# Antibody variants against 2-amino-thiazoline-4-carboxylic acid hydrolase

One arginine stood out at this site: projecting from a target helix, it formed salt bridges with both chains of the starting antibody Fv. The target was 2-amino-thiazoline-4-carboxylic acid hydrolase from Alphaproteobacteria. All structures and outcomes here were predicted computationally, and none was checked by experiment.

Target sequence: MNVLEDYMVDPRLSLLDKTRIQAQVLVPVLRALRVELGKEKADAIVKQALRDWSKQLFADVGGRVEGSARRKWAAMHTALADVTEREVKVEMRRHDKEALEFDVTHCRFAEFFRALGEPELGALLVCATDFDIVAAGGSEVSLSRDQTLMQGAPSCTFRYAFAPRS

Starting Fv: VH: QVQLVQSGAEVKKPGASVKVSCKASGYTFTKYYIHWVRQAPGQGLEWMGYIDPEKGTTKYNEKFKGKATMTSDTSASTAYMELSSLRSDDTAVYYCARSEPSPQQDLDYWGQGTTVTVSS VL: DIVMTQSPSTLSASVGDRVTITCKASQSYDRVVAWYQQKPGKAPKLLISDSFDLRSGVPSRFSGSGSGTEFTLTISSLQPDDFATYFCQQSSKGVLTFGQGTKLEIK

Structure prediction before any mutation:
């Protein structure tokens, strides 16, 4: 039995529930690392580890999808949306062949990490995932997100652009 | 070139079982899910579930849990759906169709359909 | 469960008409739909993926649009071959849901 698979796939826990459990362990570890190594070095190590883990977590979804880099991105984006849909409130701005634009006006992840006093860890655990997934889109997909609720802004402003198809 | 060929029409009595096959060709069988969709006479399309031939795992519409059993034989590039304890309201055309293993599961190629008629 | 509601249920139109079929999803999240055409006695045929993308071999008179909870299929100038039943479909958490269908009939 793969213990990691059992940990990652419990259908009775939401992604927010899993994130809260992870934070109970990760926060004290990160704070200890910051004391020992300094904030900049500790945060860089944690960031790299979390990006590598996040990219691997979604690679199986994208790896099984045949077609363009944009289709692979779309599959991973939808998988993330499926597991976060009850935790965020979305206002659609634009969705067509060239762009997907929306604002997140409420986010339970941002609520949790800001109340915990750790919005920077929240950005590394949650918000950075959107850019990890975009990397799979190569030159076909780009993301601009100028502000986030995690950083204290009134919304997260998602602005995806898609390269023209033939 | 992608083709899904289903087994022939079946006439069954209530209480019997039926097993419908769906033979795939023209692509790598294990790279795609196989879905089953039913259409009762004069009705719309109703998704029943899928099988992932690579992992052997299934996802069922809750309505059909305990009624339908989906399996596959990767060496024969064939998916199967078995319906148990047939009733007259199981009379329908049953389609197989494939999708990429993706949260956005478009059914890009369909079998020709298998008519199952349940009558006393 | 996602509920997909199509309108109209039946649409009568003439060759050359522009027609629009609407599909509403019960959820307001960032989703796409697929559109299928079905002729009597035949399997459905996938026309449009990802709300907007025509499948290979589908005539350019077909187009898809929409976002959020409301999606449309438009046929810009009906041809005799277009009289059929049309279904929208959405996937969420591995579950597929079809709209109830729109029958497009010759007037």
């Amino acid at each position: 039995m793969n213990v990691l698979e059992d940990y990652m796939v419990d259908p009775r826990l939401s992604l927010l529930d899993k994130t809260r459990i992870q934070a109970q362990v990760l926060v004290p570890v990160l704070r200890a690392l910051r004391v020992e190594l300094g904030k900049e070095k500790a945060d860089a190590i944690v960031k790299q580890a979390l990006r590598d883990w996040s990219k691997q977590l979604f690679a199986d979804v994208g790896g099984r999808v045949e077609g363009s880099a944009r289709r692979k991105w779309a599959a991973m984006h939808t998988a993330l949306a499926d597991v976060t849909e009850r935790e965020v409130k979305v206002e659609m701005r634009r969705h067509d062949k060239e762009a997907l634009e929306f604002d997140v006006t409420h986010c339970r992840f941002a609520e949790f990490f800001r109340a915990l006093g750790e919005p920077e860890l929240g950005a590394l655990l949650v918000c950075a995932t959107d850019f990890d997934i975009v990397a799979a889109g190569g030159s076909e997909v780009s993301l601009s997100r100028d502000q986030t609720l995690m950083q204290g802004a009134p919304s997260c402003t998602f602005r995806y652009a898609f390269a023209p198809r033939s | 070139q992608v083709q899904l060929v289903q087994s022939g029409a079946e006439v069954k009595k209530p209480g019997a079982s039926v097993k419908v096959s769906c033979k795939a060709s023209g692509y790598t069988f294990t790279k795609y899910y196989i879905h089953w969709v039913r259409q009762a006479p004069g009705q719309g399309l109703e998704w029943m579930g899928y099988i992932d031939p690579e992992k052997g795992t299934t996802k069922y519409n809750e309505k059909f849990k305990g009624k339908a059993t989906m399996t596959s034989d990767t060496s024969a590039s064939t998916a199967y759906m078995e319906l148990s304890s047939l009733r007259s309201d199981d009379t329908a055309v049953y389609y197989c169709a494939r999708s990429e293993p993706s949260p956005q599961q478009d059914l890009d190629y369909w079998g020709q359909g298998t008519t199952v008629t349940v009558s006393s | 469960d996602i509920v997909m509601t199509q309108s109209p249920s039946t649409l009568s139109a003439s060759v050359g008409d522009r027609v629009t079929i609407t599909c509403k999803a019960s959820q307001s999240y960032d989703r796409v739909v697929a559109w299928y055409q079905q002729k009597p006695g035949k399997a459905p045929k996938l026309l449009i993926s990802d709300s907007f993308d025509l499948r290979s071999g589908v005539p350019s008179r077909f187009s898809g649009s929409g976002s959020g909870t409301e999606f449309t299929l438009t046929i810009s100038s009906l041809q005799p071959d277009d009289f059929a039943t049309y279904f929208c479909q959405q996937s969420s958490k591995g579950v597929l849901t079809f709209g109830q269908g729109t029958k497009l009939e010759i007037k």

Numbering runs sequentially along each chain, not by an antibody scheme. Each round was compared with the reference, the best design up to that point.

## Round 1: heavy-chain P103V

Predicted binding deteriorated after heavy-chain P103V. In CDR-H3, the proline had rested against A75, T78 and A79 on a target helix. The variant could not be placed reliably, so the valine's contacts were unknown. Proline restricts the backbone and may have held the loop in a shape that fitted the helix.

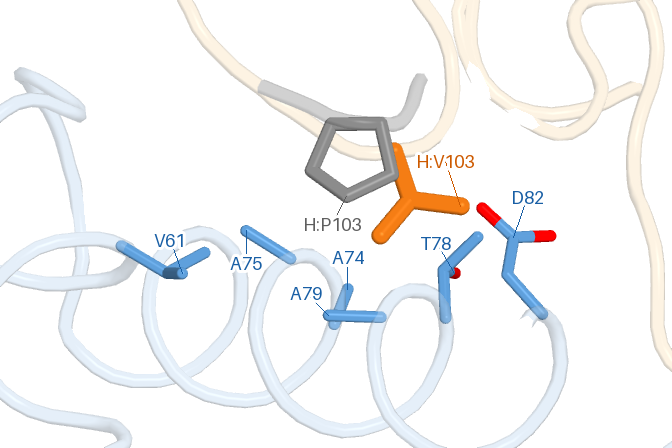
Heavy-chain P103V laid onto the earlier pose near target A75, T78 and A79, with the old side chain gray, the new one orange and target residues blue. Here and below, any dashes link polar atoms that lie close in one sampled model; the text goes by what most predictions agree on, which may be fewer bonds.

## Round 2: light-chain D30Y

Light-chain D30Y was a predicted improvement and became the reference. The CDR-L1 aspartate had hydrogen-bonded to target H77 and touched L100. Tyrosine lay along target H77, T78 and A81 and hydrogen-bonded to D82, while neighbouring light-chain Y29 reached target M92. A longer, neutral side chain plausibly suited a helix that already carried the acidic D82 and E85.

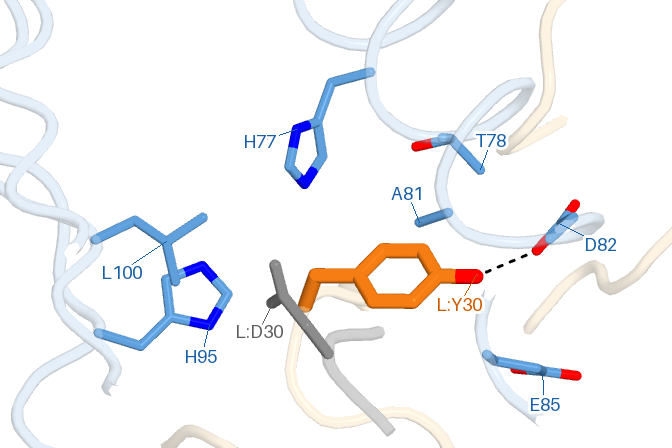
Light-chain D30Y with target H77, T78, A81, D82 and L100.

## Round 3: heavy-chain P103S

The model estimated that heavy-chain P103S diminished binding. Proline had contacted target A75 and T78; serine kept T78 and hydrogen-bonded to the A79 backbone, but gave up A75. Light-chain Y30 also shifted from target T78 and D82 toward M92. The new hydrogen bond apparently could not replace the ring's shape and rigidity, and proline stayed.

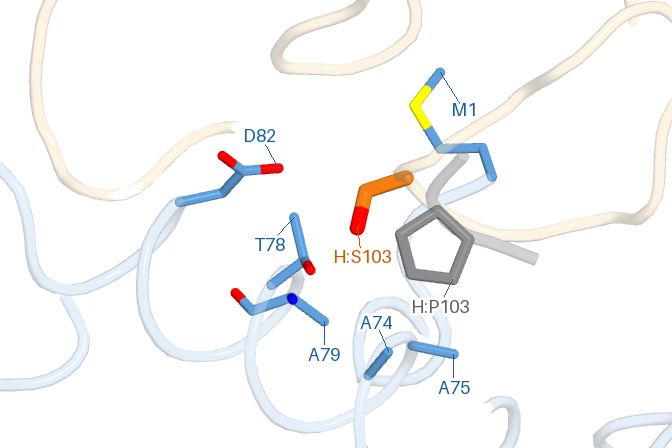
Heavy-chain P103S with target A75, T78 and A79.

## Round 4: light-chain S92H

With light-chain S92H, the expected result was better binding, and the mutation was carried forward. The CDR-L3 serine had made no consistent contact, whereas histidine leaned on target E85 and hydrogen-bonded to it, probably thanks to its longer reach. Light-chain Y29 also settled against E85, and heavy-chain D106 gained a salt bridge to target R71, although light-chain Y30 lost its contacts with target T78 and D82.

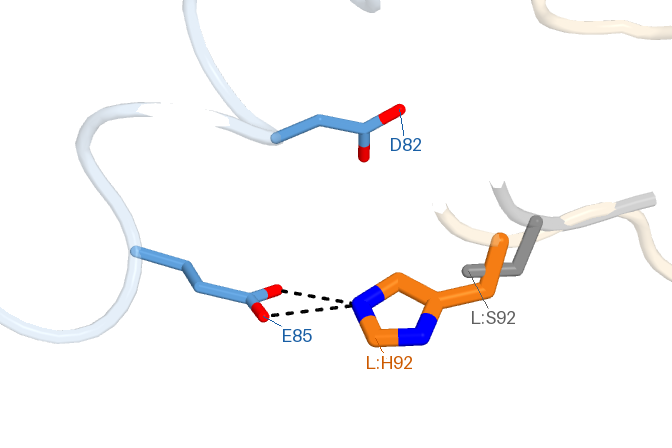
Light-chain S92H with target D82 and E85.

## Round 5: heavy-chain E100I

The heavy-chain E100I variant's modelled engagement with the target remained steady. The CDR-H3 glutamate had formed a salt bridge with target R71 and a hydrogen bond to the E66 backbone. Isoleucine instead contacted target V65, and heavy-chain Y32 met E66. New packing may have offset the lost polar contacts, but the reference kept glutamate.

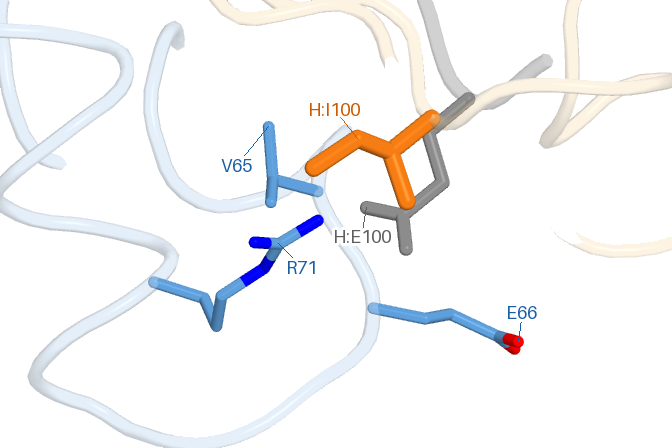
Heavy-chain E100I with target V65, E66 and R71.

## Round 6: light-chain Y29H

Incorporating light-chain Y29H left predicted affinity about the same, so the reference stood. The CDR-L1 tyrosine had lain against target E85 and V90 and hydrogen-bonded to the E85 backbone. Histidine retained only V90, suggesting that a flat ring against this strand residue was enough.

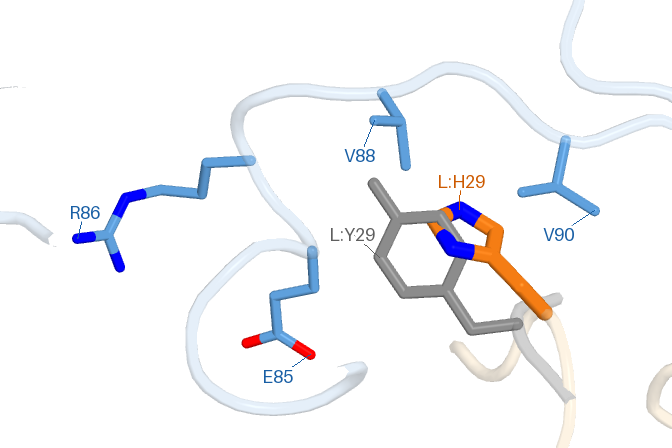
Light-chain Y29H with target E85, V88 and V90.

## Round 7: light-chain Y30Q

Computed binding remained comparable after light-chain Y30Q, and tyrosine was retained. Where the ring had rested on target H77, glutamine hydrogen-bonded to it, and light-chain R31 gained contact with target T78. The original aspartate had also bonded to H77, so tyrosine's earlier advantage probably came from neutrality or reach more than aromaticity.

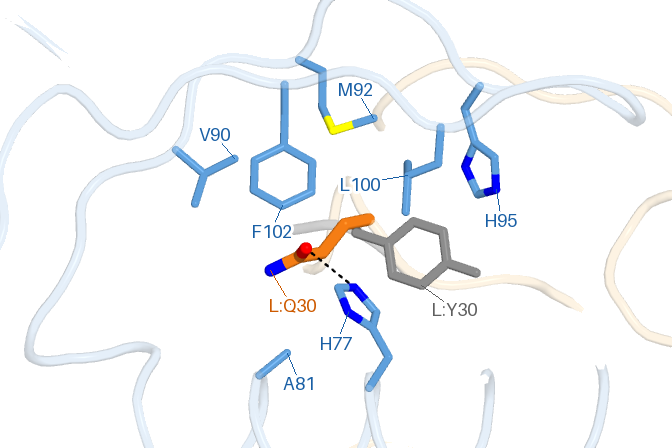
Light-chain Y30Q with target H77, A81 and L100.

## Round 8: light-chain Y29Q

Light-chain Y29Q was a predicted step back from the reference and was dropped. Glutamine only grazed target V90 and lost tyrosine's contacts with E85. Light-chain H92 also stopped packing against E85, and heavy-chain K31 and E100 lost their bonds to target E66. Since histidine had been tolerated, the position seemed to favor a ring over a flexible amide.

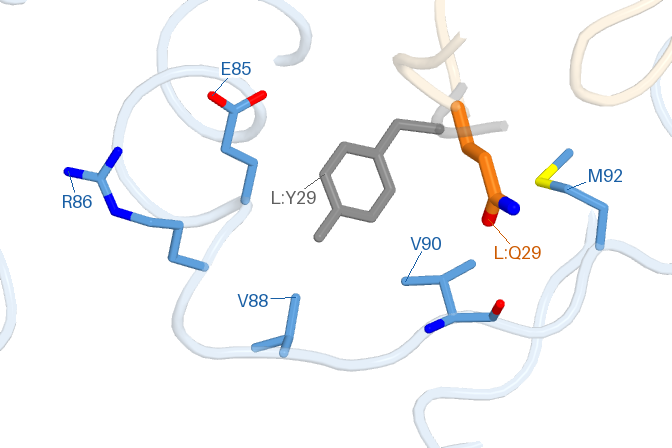
Light-chain Y29Q with target E85, V88, V90 and M92.

## Round 9: heavy-chain T30D

By the model's estimate, heavy-chain T30D made no appreciable difference to binding and was not kept. Threonine and aspartate alike merely brushed target R64 from CDR-H1. The added charge was presumably too peripheral to pair with that arginine.

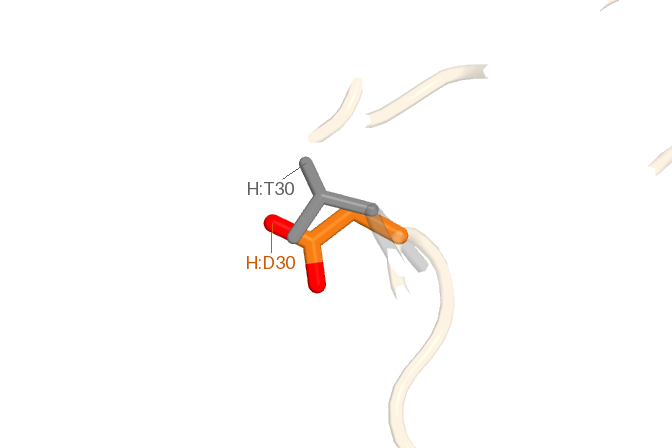
Heavy-chain T30D, with no target residue close enough to be drawn.

## Round 10: heavy-chain K31G

With heavy-chain K31G, the expected result was essentially unchanged binding. The CDR-H1 lysine had formed a salt bridge with target E66, while glycine made no lasting contact. Salt bridges at an interface's edge often contribute little because water competes for both charges, which may have applied here. The reference kept lysine.

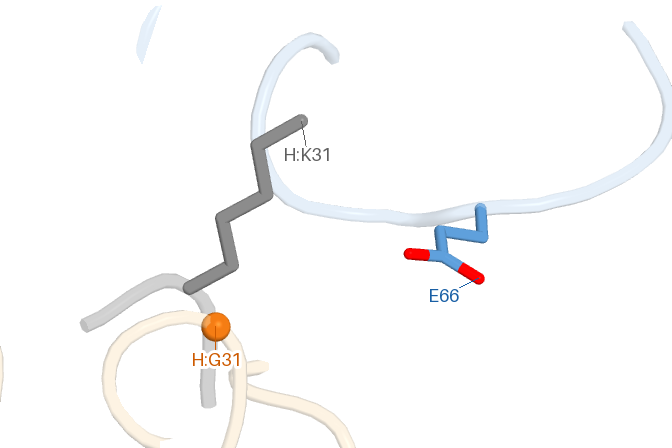
Heavy-chain K31G with target E66.

## Round 11: heavy-chain Q104I

The heavy-chain Q104I variant's modelled engagement strengthened, making it the new reference. The CDR-H3 glutamine had touched and hydrogen-bonded to target T78; isoleucine sat on A74 and A75 instead. Those alanines offer methyl groups, so covering them with a branched hydrocarbon was plausibly worth more than the lost bond. Elsewhere, heavy-chain K55 gained a salt bridge to target E5, and light-chain Y29 a hydrogen bond to target T84.

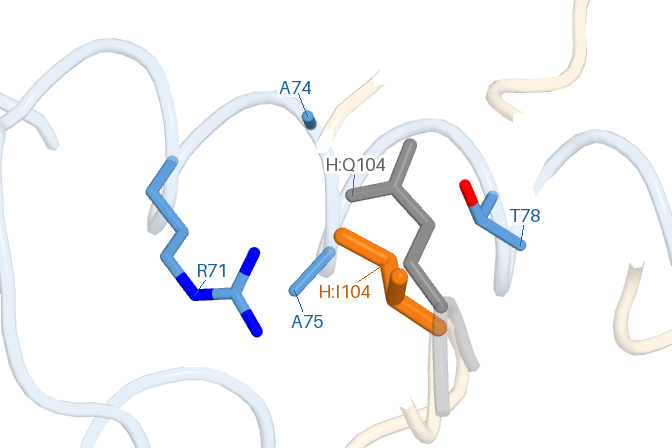
Heavy-chain Q104I with target R71, A74, A75 and T78.

## Round 12: heavy-chain P101W

Incorporating heavy-chain P101W sharply reduced predicted affinity, so proline stayed. It had rested on target R64, and tryptophan kept that contact while reaching M1 and V3. Heavy-chain Y33 and P103 also met the target's N-terminus, but heavy-chain K55 lost its bridge to target E5. These contacts alone did not explain so large a loss; exchanging a rigid proline for a bulky indole may have distorted CDR-H3.

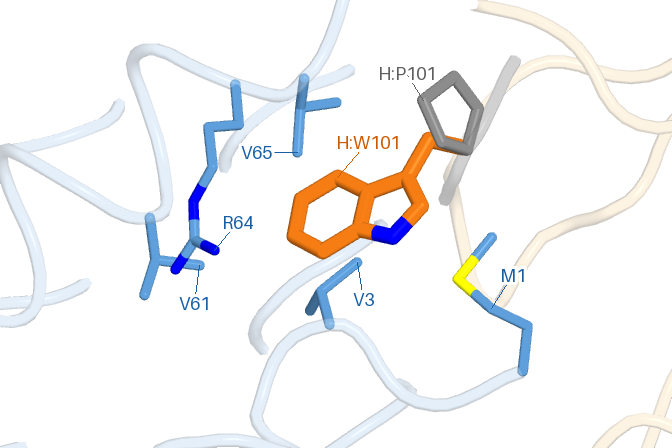
Heavy-chain P101W with target M1, V3 and R64.

## Round 13: heavy-chain K31E

Predicted binding stayed comparable after heavy-chain K31E, which was not adopted. In this reference the lysine only skimmed target R64, and glutamate found no stable partner. Light-chain Y30 gained target A74 and T78, while light-chain Y29 lost target A81, T84 and V90. As with glycine, the side chain at this position appeared to matter little.

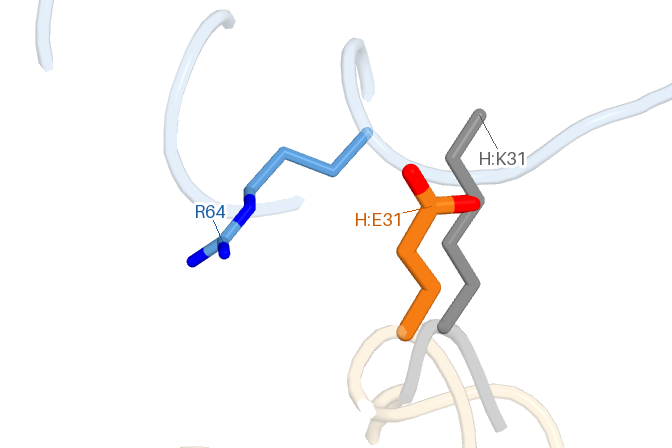
Heavy-chain K31E with target R64.

## Round 14: heavy-chain E54R

Heavy-chain E54R came out level with the reference in predicted binding, and glutamate remained. Its salt bridge from CDR-H2 to target R64 gave way to two neighbouring positive charges, and light-chain Y29 lost its hydrogen bond to target T84. The contacts did not explain why this was tolerated.

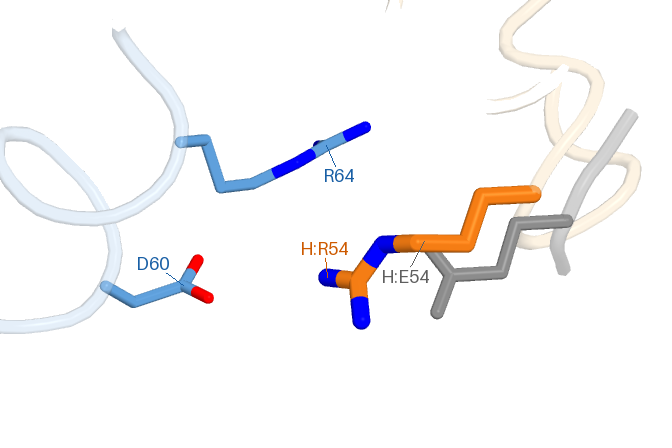
Heavy-chain E54R with target D60 and R64.

## Light-chain D30Y/S92H with heavy-chain Q104I

The best design combined light-chain D30Y/S92H with heavy-chain Q104I. It ranked far above the start in predicted binding, with a confidently modelled interface.

Final Fv: VH: QVQLVQSGAEVKKPGASVKVSCKASGYTFTKYYIHWVRQAPGQGLEWMGYIDPEKGTTKYNEKFKGKATMTSDTSASTAYMELSSLRSDDTAVYYCARSEPSPIQDLDYWGQGTTVTVSS VL: DIVMTQSPSTLSASVGDRVTITCKASQSYYRVVAWYQQKPGKAPKLLISDSFDLRSGVPSRFSGSGSGTEFTLTISSLQPDDFATYFCQQSHKGVLTFGQGTKLEIK

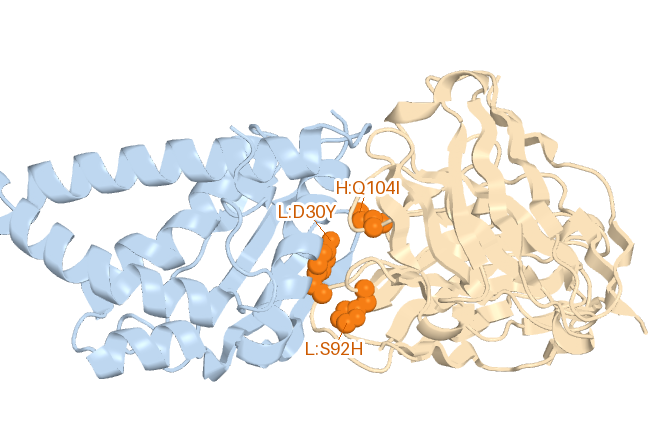
The whole final complex, with the target pale blue, the binder pale orange and side chains that differ from the start as orange spheres.

The predictions favored covering the target helix from A74 to E85 with matching chemistry. Its alanine-rich stretch preferred proline at heavy-chain 103 and hydrophobic isoleucine at 104. Target H77 suited a neutral tyrosine or glutamine at light-chain 30, target E85 a hydrogen-bonding histidine at light-chain 92, and nearby V90 a ring at light-chain 29.

Complementary charges surrounded this core. Heavy-chain E100 and D106 and light-chain D50 paired with target R71, and light-chain R31 and K93 engaged target D82 and E85. Of these, only E100 was varied, and it appeared replaceable, as did heavy-chain T30, K31 and E54. The predictions argued against replacing the prolines at heavy-chain 101 and 103, especially with tryptophan at 101, and against aspartate at light-chain 30 or glutamine at light-chain 29.